The starting design is a 67-residue minibinder that rests mainly through its first, second and fourth helices against its target, a ribosomal protein eL8/eL30/eS12/Gadd45 domain-containing protein from Hydrogenothermaceae. All structures and outcomes here are model predictions, and none comes from an experiment.

Target sequence: MEKTREIDPLQRKGGRGFYICLDCLNNKQRALKKVELSKEELLNKLEKQIINQIQLGWRSRLVKIGLEDTLMQIKKGKKGIAILAKDFSDRSKRKLFNVFNGKYFYFLTKEKLGKILGKQEVGVLFIPYNRFSLKLENLLNQYLTLKGGNSSCQN

Starting design: QRNFTKKDRKYLKEAYDEYSEEFEELFFNGTTEEMDKFLDKVKEKYPYLKENLTHDEVFEMFAKFAN

The two are predicted to dock like this:
Amino acid sequence: MEKTREIDPLQRKGGRGFYICLDCLNNKQRALKKVELSKEELLNKLEKQIINQIQLGWRSRLVKIGLEDTLMQIKKGKKGIAILAKDFSDRSKRKLFNVFNGKYFYFLTKEKLGKILGKQEVGVLFIPYNRFSLKLENLLNQYLTLKGGNSSCQN
Amino acid sequence: QRNFTKKDRKYLKEAYDEYSEEFEELFFNGTTEEMDKFLDKVKEKYPYLKENLTHDEVFEMFAKFAN
Repeated sequence: MEKTREIDPLQRKGGRGFYICLDCLNNKQRALKKVELSKEELLNKLEKQIINQIQLGWRSRLVKIGLEDTLMQIKKGKKGIAILAKDFSDRSKRKLFNVFNGKYFYFLTKEKLGKILGKQEVGVLFIPYNRFSLKLENLLNQYLTLKGGNSSCQN
Repeated sequence: QRNFTKKDRKYLKEAYDEYSEEFEELFFNGTTEEMDKFLDKVKEKYPYLKENLTHDEVFEMFAKFAN
């Protein structure tokens, strides 16, 4: 019946009597646990696909990495999305946001972004608008919304 | 980046026209490992591409065609 769909398990009732159907409670608890496992599985799948997309985009030269390359693209008038490491420094963020006013997303740390791109650390990615950036943006929106946070930020 | 000749572009376009649906599925939904196996398959079908271009050169041009 449910597959990986999110459900609302908060049906509730307050038992007036202490004796409640144990099978009903066990079924509700199993459904809640299944939904949480499905959510966790979906989050993991989305994260892996986002990583794969970043790697393919870098390999195909559709993704620019690092603050200097990002600023250069923006200075040339390129529009796009940005992906920021969660630990991207406040100083670097101020430099970026002085000139960048598009959508951006927080994803992974500098160390983790570095590892997936064969670098020690990567603080920011820039992806000019195209078919690839739209797909990546959709994946990031889904991932961040499911994780319980804001899906994107606009400067 | 290599400058592609007219002959390179002709065979790249022919191969992309034949394999575009499979390439786009892997590019948007697949893994790097699946992509490399796909590129092997394309180069087996198109000996010119196998002999004259790297996986990265074919991949980069296919990605441009898709975008």

The binder's Phe27 lies against target Leu56, Leu62 and Phe132, its Phe28 against target Arg131, Phe132 and Lys135, and its Phe59 against target Leu56, Arg59 and Ser60. Binder Glu24, Asp36, Asp56 and Glu60 form salt bridges with target arginines. Edits always refer to the binder, and each variant is built on the running best and compared with it.

What does K7E, a charge reversal in helix 1, do?

Result: Predicted affinity is about the same, and the starting design stays. Neither side chain makes steady contact with the target. New backbone hydrogen bonds from binder Gly30 and Thr32 to target Asn52 bring no clear benefit.

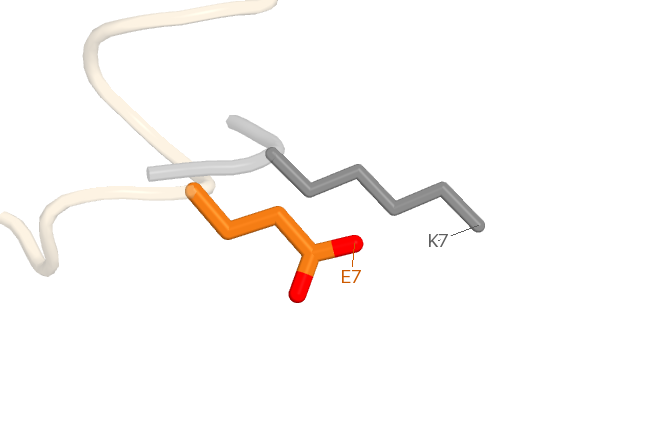
K7E, with no target residue near enough to draw; close-ups show old side chains in gray, new ones in orange and target residues in blue. These views use one predicted model apiece and draw its polar contacts as dashes; the description keeps to bonds found in a majority of the models.

How does T32M+A63L, in helices 2 and 4, fare?

Result: The predicted loss is large, and the variant cannot be placed reliably on the target. Binder Thr32 rested on target Leu56, while Ala63 only grazed target Ser60. Either larger side chain might crowd the interface.

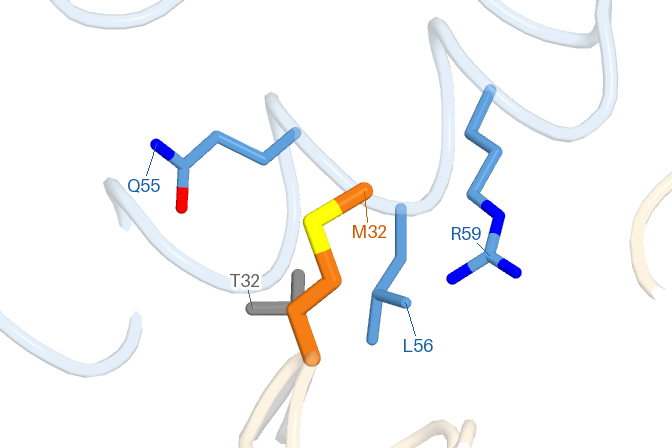
T32M laid onto the earlier design's pose, with target Gln55, Leu56 and Arg59.

What about T32V+K64R, in the same two helices?

Result: Predicted affinity is higher, and both edits enter the running best. Valine keeps threonine's branched shape and its contact with target Leu56, which binder Met35 now also touches. Trading a hydroxyl for a methyl plausibly suits that leucine. Position 64 has no steady target contact, though its contribution is not tested separately.

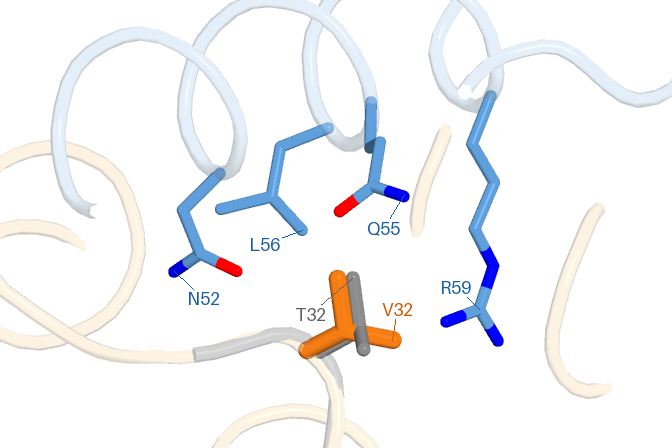
T32V with target Asn52, Gln55, Leu56 and Arg59.

What follows from placing leucines in helices 1 and 4 with F27L+E60L?

Result: Predicted affinity decreases. Binder Leu27 still reaches target Phe132 but loses the ring's contacts with Leu56 and Leu62. Binder Leu60 lies against target Ser60 and Arg61 but cannot keep glutamate's salt bridge to that arginine. Either loss could matter.

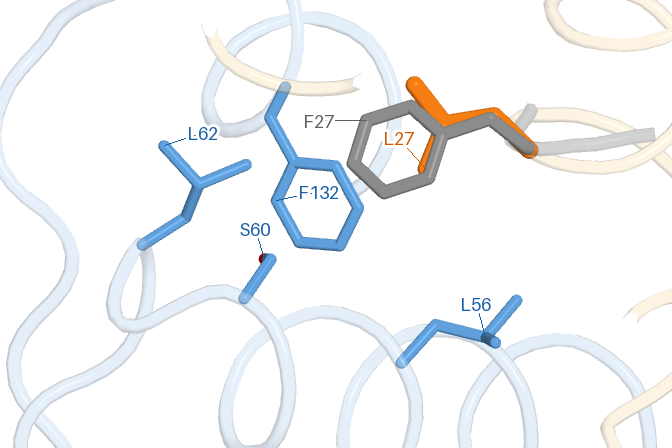
F27L with target Leu56, Ser60, Leu62 and Phe132.

How does E24H+H55Y+A66N, in helices 1 and 4, compare?

Result: The predicted effect is negative. Binder His24 gives up the salt bridge to target Arg131, a plausible cost. Tyr55, like the histidine before it, hardly meets target Arg59. Asn66 keeps its backbone hydrogen bond to target Arg131, but binder Asn67 shifts and loses its own bond to that residue.

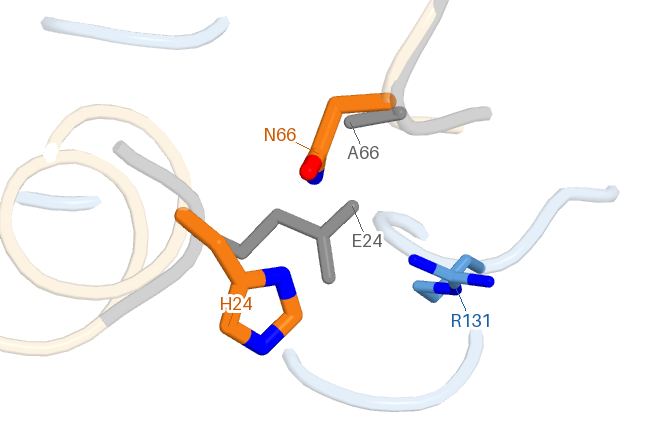
A66N and E24H with target Arg131.

What happens with L26F+F28Y+A63S, again in helices 1 and 4?

Result: Predicted affinity is much lower. Binder Tyr28 keeps the phenylalanine's contacts, and positions 26 and 63 remain marginal to the interface. Elsewhere, the binder loses packing against target Arg61, Leu62 and Asn130. This suggests a shifted fit, but the contacts single out no edit.

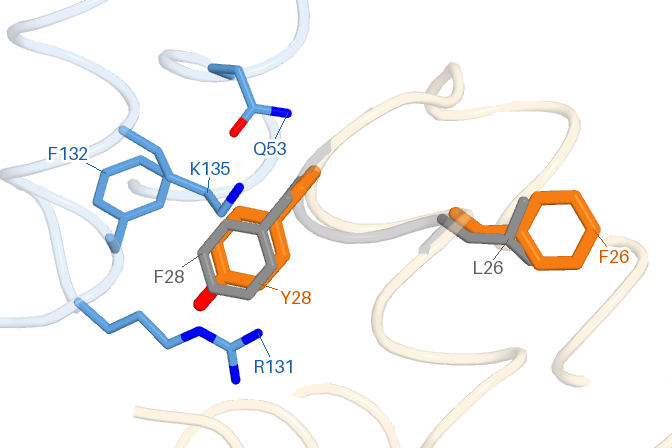
F28Y and L26F with target Gln53, Arg131, Phe132 and Lys135.

What is the effect of E14K, a charge reversal in helix 1?

Result: Predicted affinity is essentially unchanged, so the edit is not kept. Position 14 has no steady target contact with either charge.

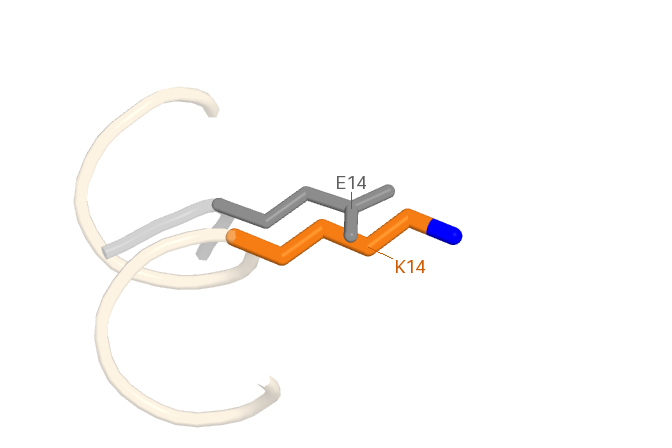
E14K, with no target residue near enough to draw.

Where does F28Q+V32Y+N67L, spanning helix 1, helix 2 and the tail, lead?

Result: It is computed to be strongly unfavorable, with no dependable binding pose. The edits remove the ring beside target Phe132, add bulk beside target Leu56, and replace an asparagine that hydrogen-bonded to the backbone of target Arg131 and Phe132.

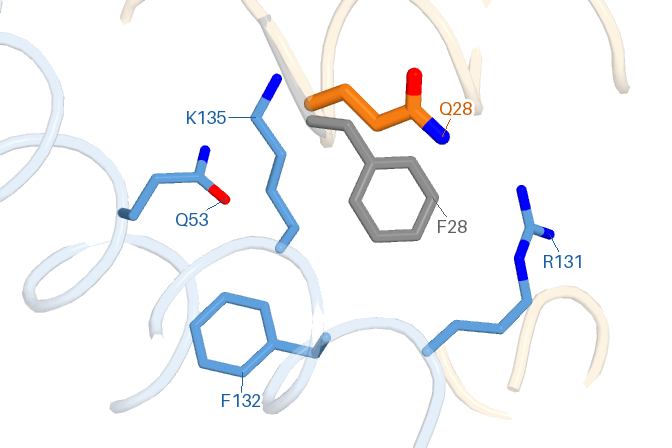
F28Q laid onto the earlier design's pose, with target Gln53, Arg131, Phe132 and Lys135.

And what does F28Q do alone?

Result: Predicted affinity again falls sharply, and the pose is again uncertain, so this edit is damaging by itself. A flexible, polar glutamine probably cannot replace a flat ring against target Phe132 and the hydrocarbon stretches of Arg131 and Lys135.

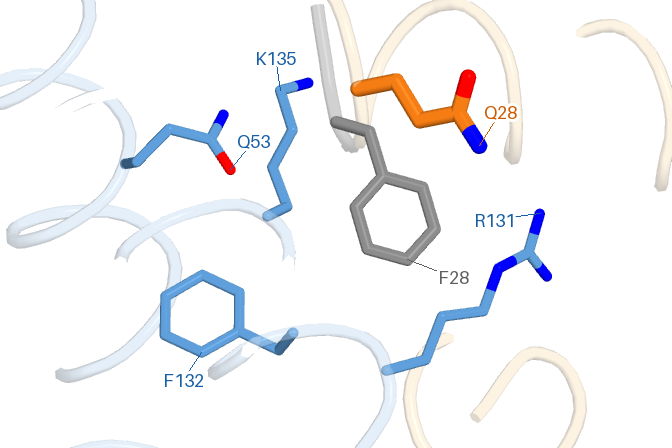
F28Q with target Gln53, Arg131, Phe132 and Lys135.

What comes of D8E+P47K+T54P, in helix 1, helix 3 and a loop?

Result: There is a predicted gain, and all three edits join the running best. None of these positions steadily touches the target, and binder Glu60 even loses its salt bridge to target Arg61. The contacts do not explain the gain; an effect on the binder's own fold is possible.

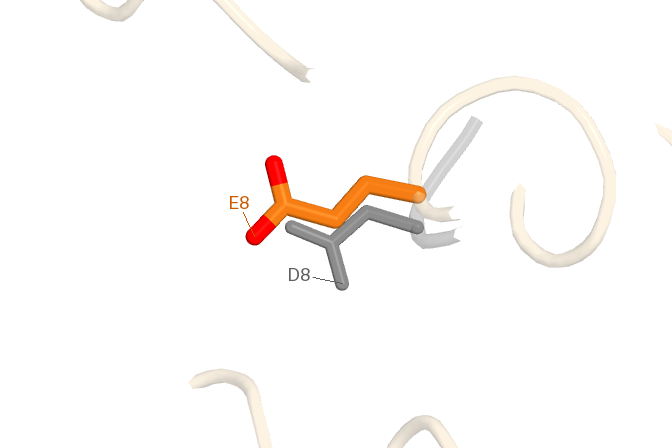
D8E, with no target residue near enough to draw.

How does L49D+N67Q, in helix 3 and the tail, turn out?

Result: The predicted effect is neutral, and the running best stands. Binder position 49 stays off the interface. Gln67 preserves the hydrogen bonds to the target backbone and adds contact with target Leu62, while binder Phe27 and Phe28 lose backbone bonds to target Gln53. Either amide seems acceptable at the tail.

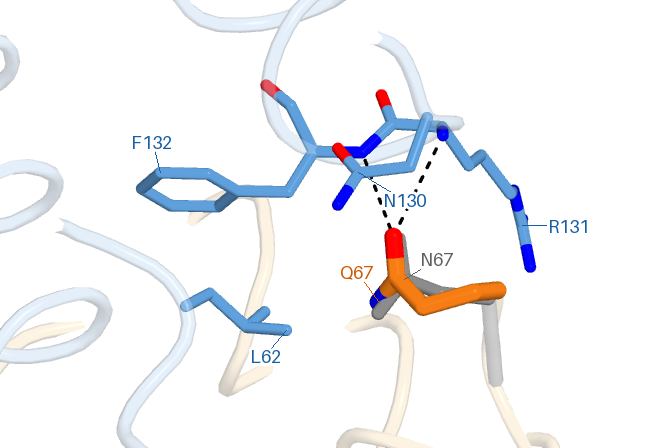
N67Q with target Leu62, Asn130, Arg131 and Phe132.

What should we expect from L26F+E60L+A66G, in helices 1 and 4?

Result: Predicted affinity is lower. Binder Phe26 only brushes target Leu56, as leucine did, and Leu60 adds contact with target Ser60. Gly66 and Asn67, however, both lose their hydrogen bonds to target Arg131. Glycine's flexibility may loosen the helix end, although it is not tested alone.

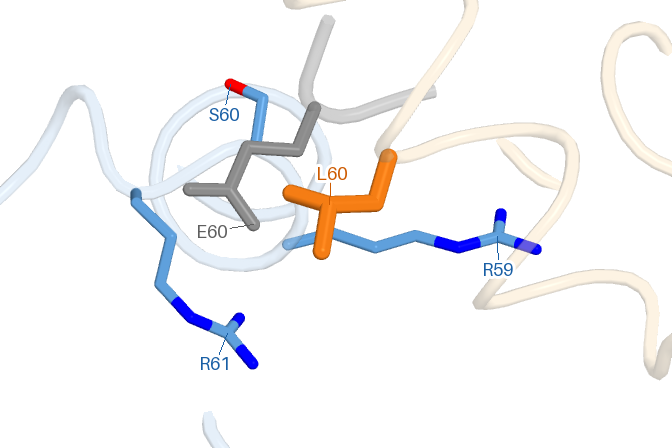
E60L with target Arg59, Ser60 and Arg61.

What does S20K+A66L, in helices 1 and 4, bring?

Result: A large predicted loss. Binder position 20 remains off the interface, while Leu66 loses the backbone bond to target Arg131. Binder Phe27 parts from target Leu56 and Leu62, and Phe28 from target Phe132. The bulkier leucine may displace the binder, and a restored salt bridge from its Glu60 to target Arg61 does not compensate.

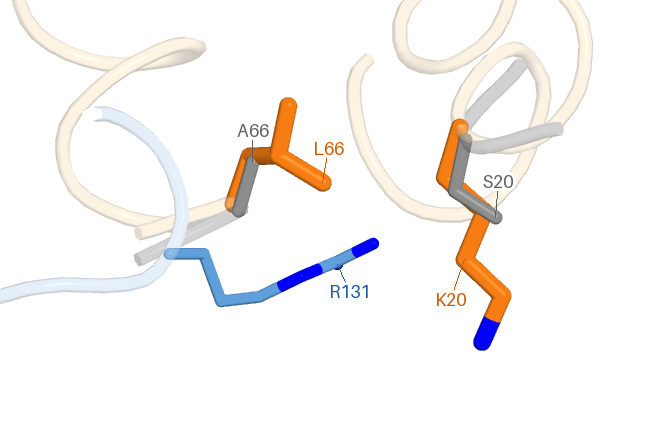
A66L and S20K with target Arg131.

What happens when F28E puts a negative charge in helix 1?

Result: Predicted affinity decreases greatly. Binder Glu28 forms a salt bridge with target Lys135 but no longer packs against Arg131 or Phe132, and binder Asn29 loses its hydrogen bond to that lysine. An ion pair appears to be a poor trade for the ring's nonpolar surface.

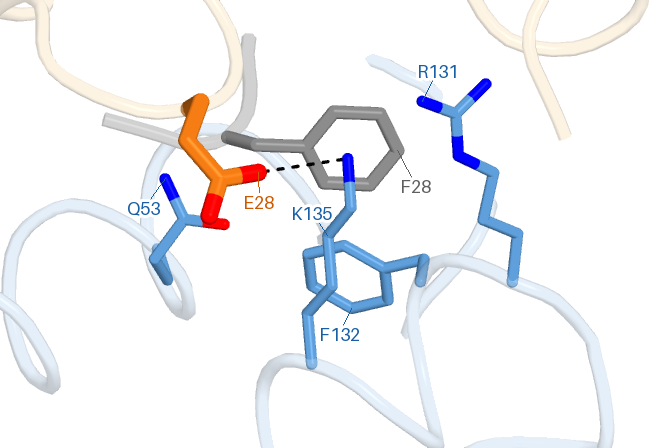
F28E with target Gln53, Arg131, Phe132 and Lys135.

How does F28G+L39R+A66G, spread over three helices, perform?

Result: The predicted effect is strongly negative, and no trustworthy pose emerges. Losing the ring at binder position 28 could suffice, given the single edits there. Arg39 may also bring like charge near target Arg59, and Gly66 may loosen the helix end.

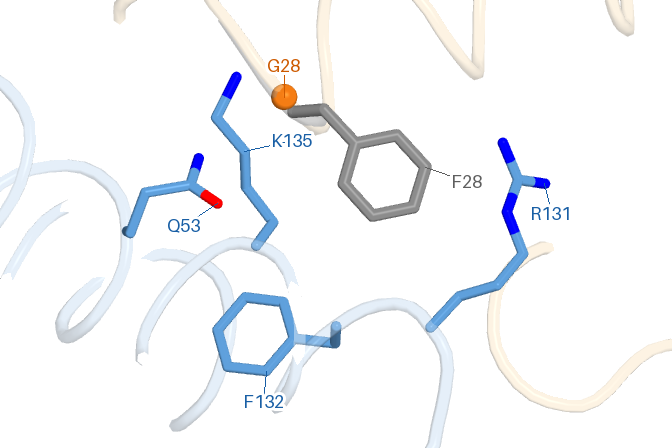
F28G laid onto the earlier design's pose, with target Gln53, Arg131, Phe132 and Lys135.

What does A63W, a larger side chain in helix 4, do?

Result: It is computed to be very unfavorable. Tryptophan presses on target Ser60 and Leu62, which alanine only skimmed. Yet binder Glu60 loses contact with target Arg61, and Asn67 with target Asn130 and Arg131. The ring probably wedges this end of the helix away.

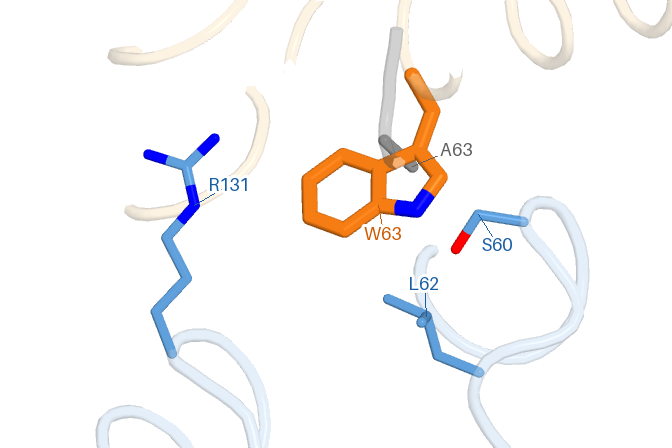
A63W with target Ser60, Leu62 and Arg131.

And what about F59M, one turn earlier in that helix?

Result: Predicted affinity increases greatly, making this the running best. Methionine touches the same target residues, Leu56, Arg59 and Ser60. Binder Phe27 now also reaches target Ser60, Asp56 packs against target Arg59, and Gly30 makes a backbone bond to target Gln49, though two backbone bonds to target Gln53 disappear. A slimmer, flexible side chain may let its neighbors settle closer.

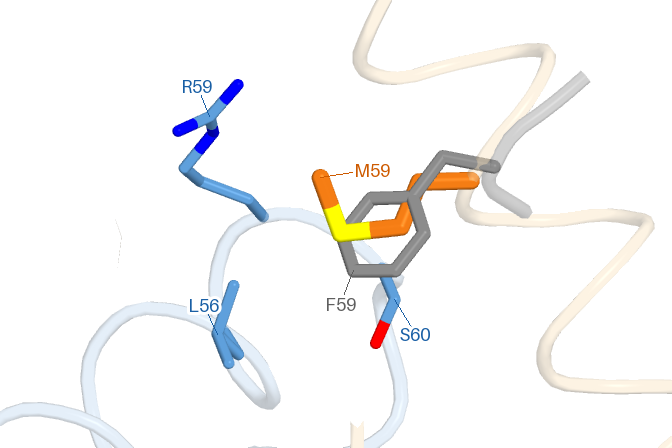
F59M with target Leu56, Arg59 and Ser60.

What is the outcome of F27W+F28Y+E60D, in helices 1 and 4?

Result: Predicted affinity is far lower. Binder Trp27 gains target Gln53 and Gly57 but loses Leu62, Tyr28 keeps its contacts, and the shorter Asp60 loses target Ser60. Binder Asn67 loses both hydrogen bonds to the target backbone. Larger rings may disturb the fit, but no edit is isolated.

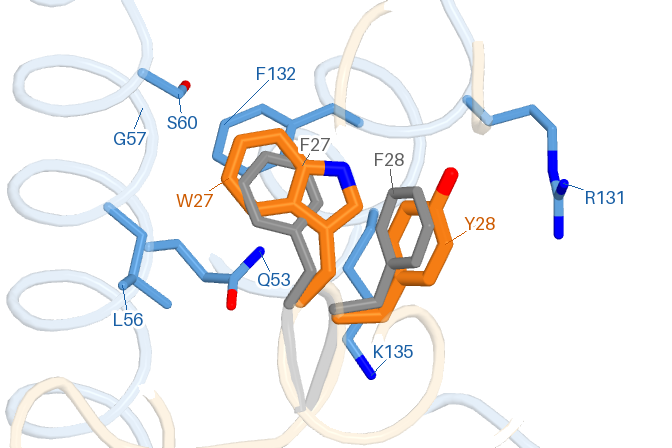
F27W and F28Y, with the old binder laid onto the new pose, beside target Gln53, Leu56, Gly57, Ser60, Arg131, Phe132 and Lys135.

The overall best design carries D8E+T32V+P47K+T54P+F59M+K64R. Its predicted affinity is far higher than the start's, and its interface is modelled with confidence.

Final design: QRNFTKKERKYLKEAYDEYSEEFEELFFNGTVEEMDKFLDKVKEKYKYLKENLPHDEVMEMFARFAN

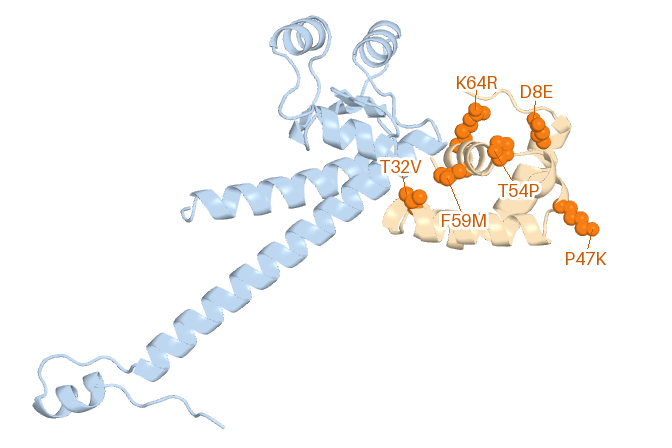
The final complex, with the target pale blue, the binder pale orange and side chains that differ from the start as orange spheres.

So what does this target want? The predictions favor a closely fitted nonpolar center: binder Phe27 and Phe28 around target Phe132, and binder Val32, Met35 and Met59 on target Leu56. The firmest evidence is for keeping the ring at 28 and choosing methionine over phenylalanine at 59.

Around that center, the favored design keeps acidic binder residues by target arginines, with Glu24 at Arg131, Asp36 and Asp56 at Arg59, and Glu60 near Arg61. It also keeps alanine at binder positions 63 and 66, and an amide at 67 for the target backbone. The predictions argue against glutamine or glutamate at 28 and tryptophan at 63. Less certainly, because other edits came with them, they disfavor leucine or tryptophan at 27, tyrosine at 28, bulk at 32 and replacing Ala66.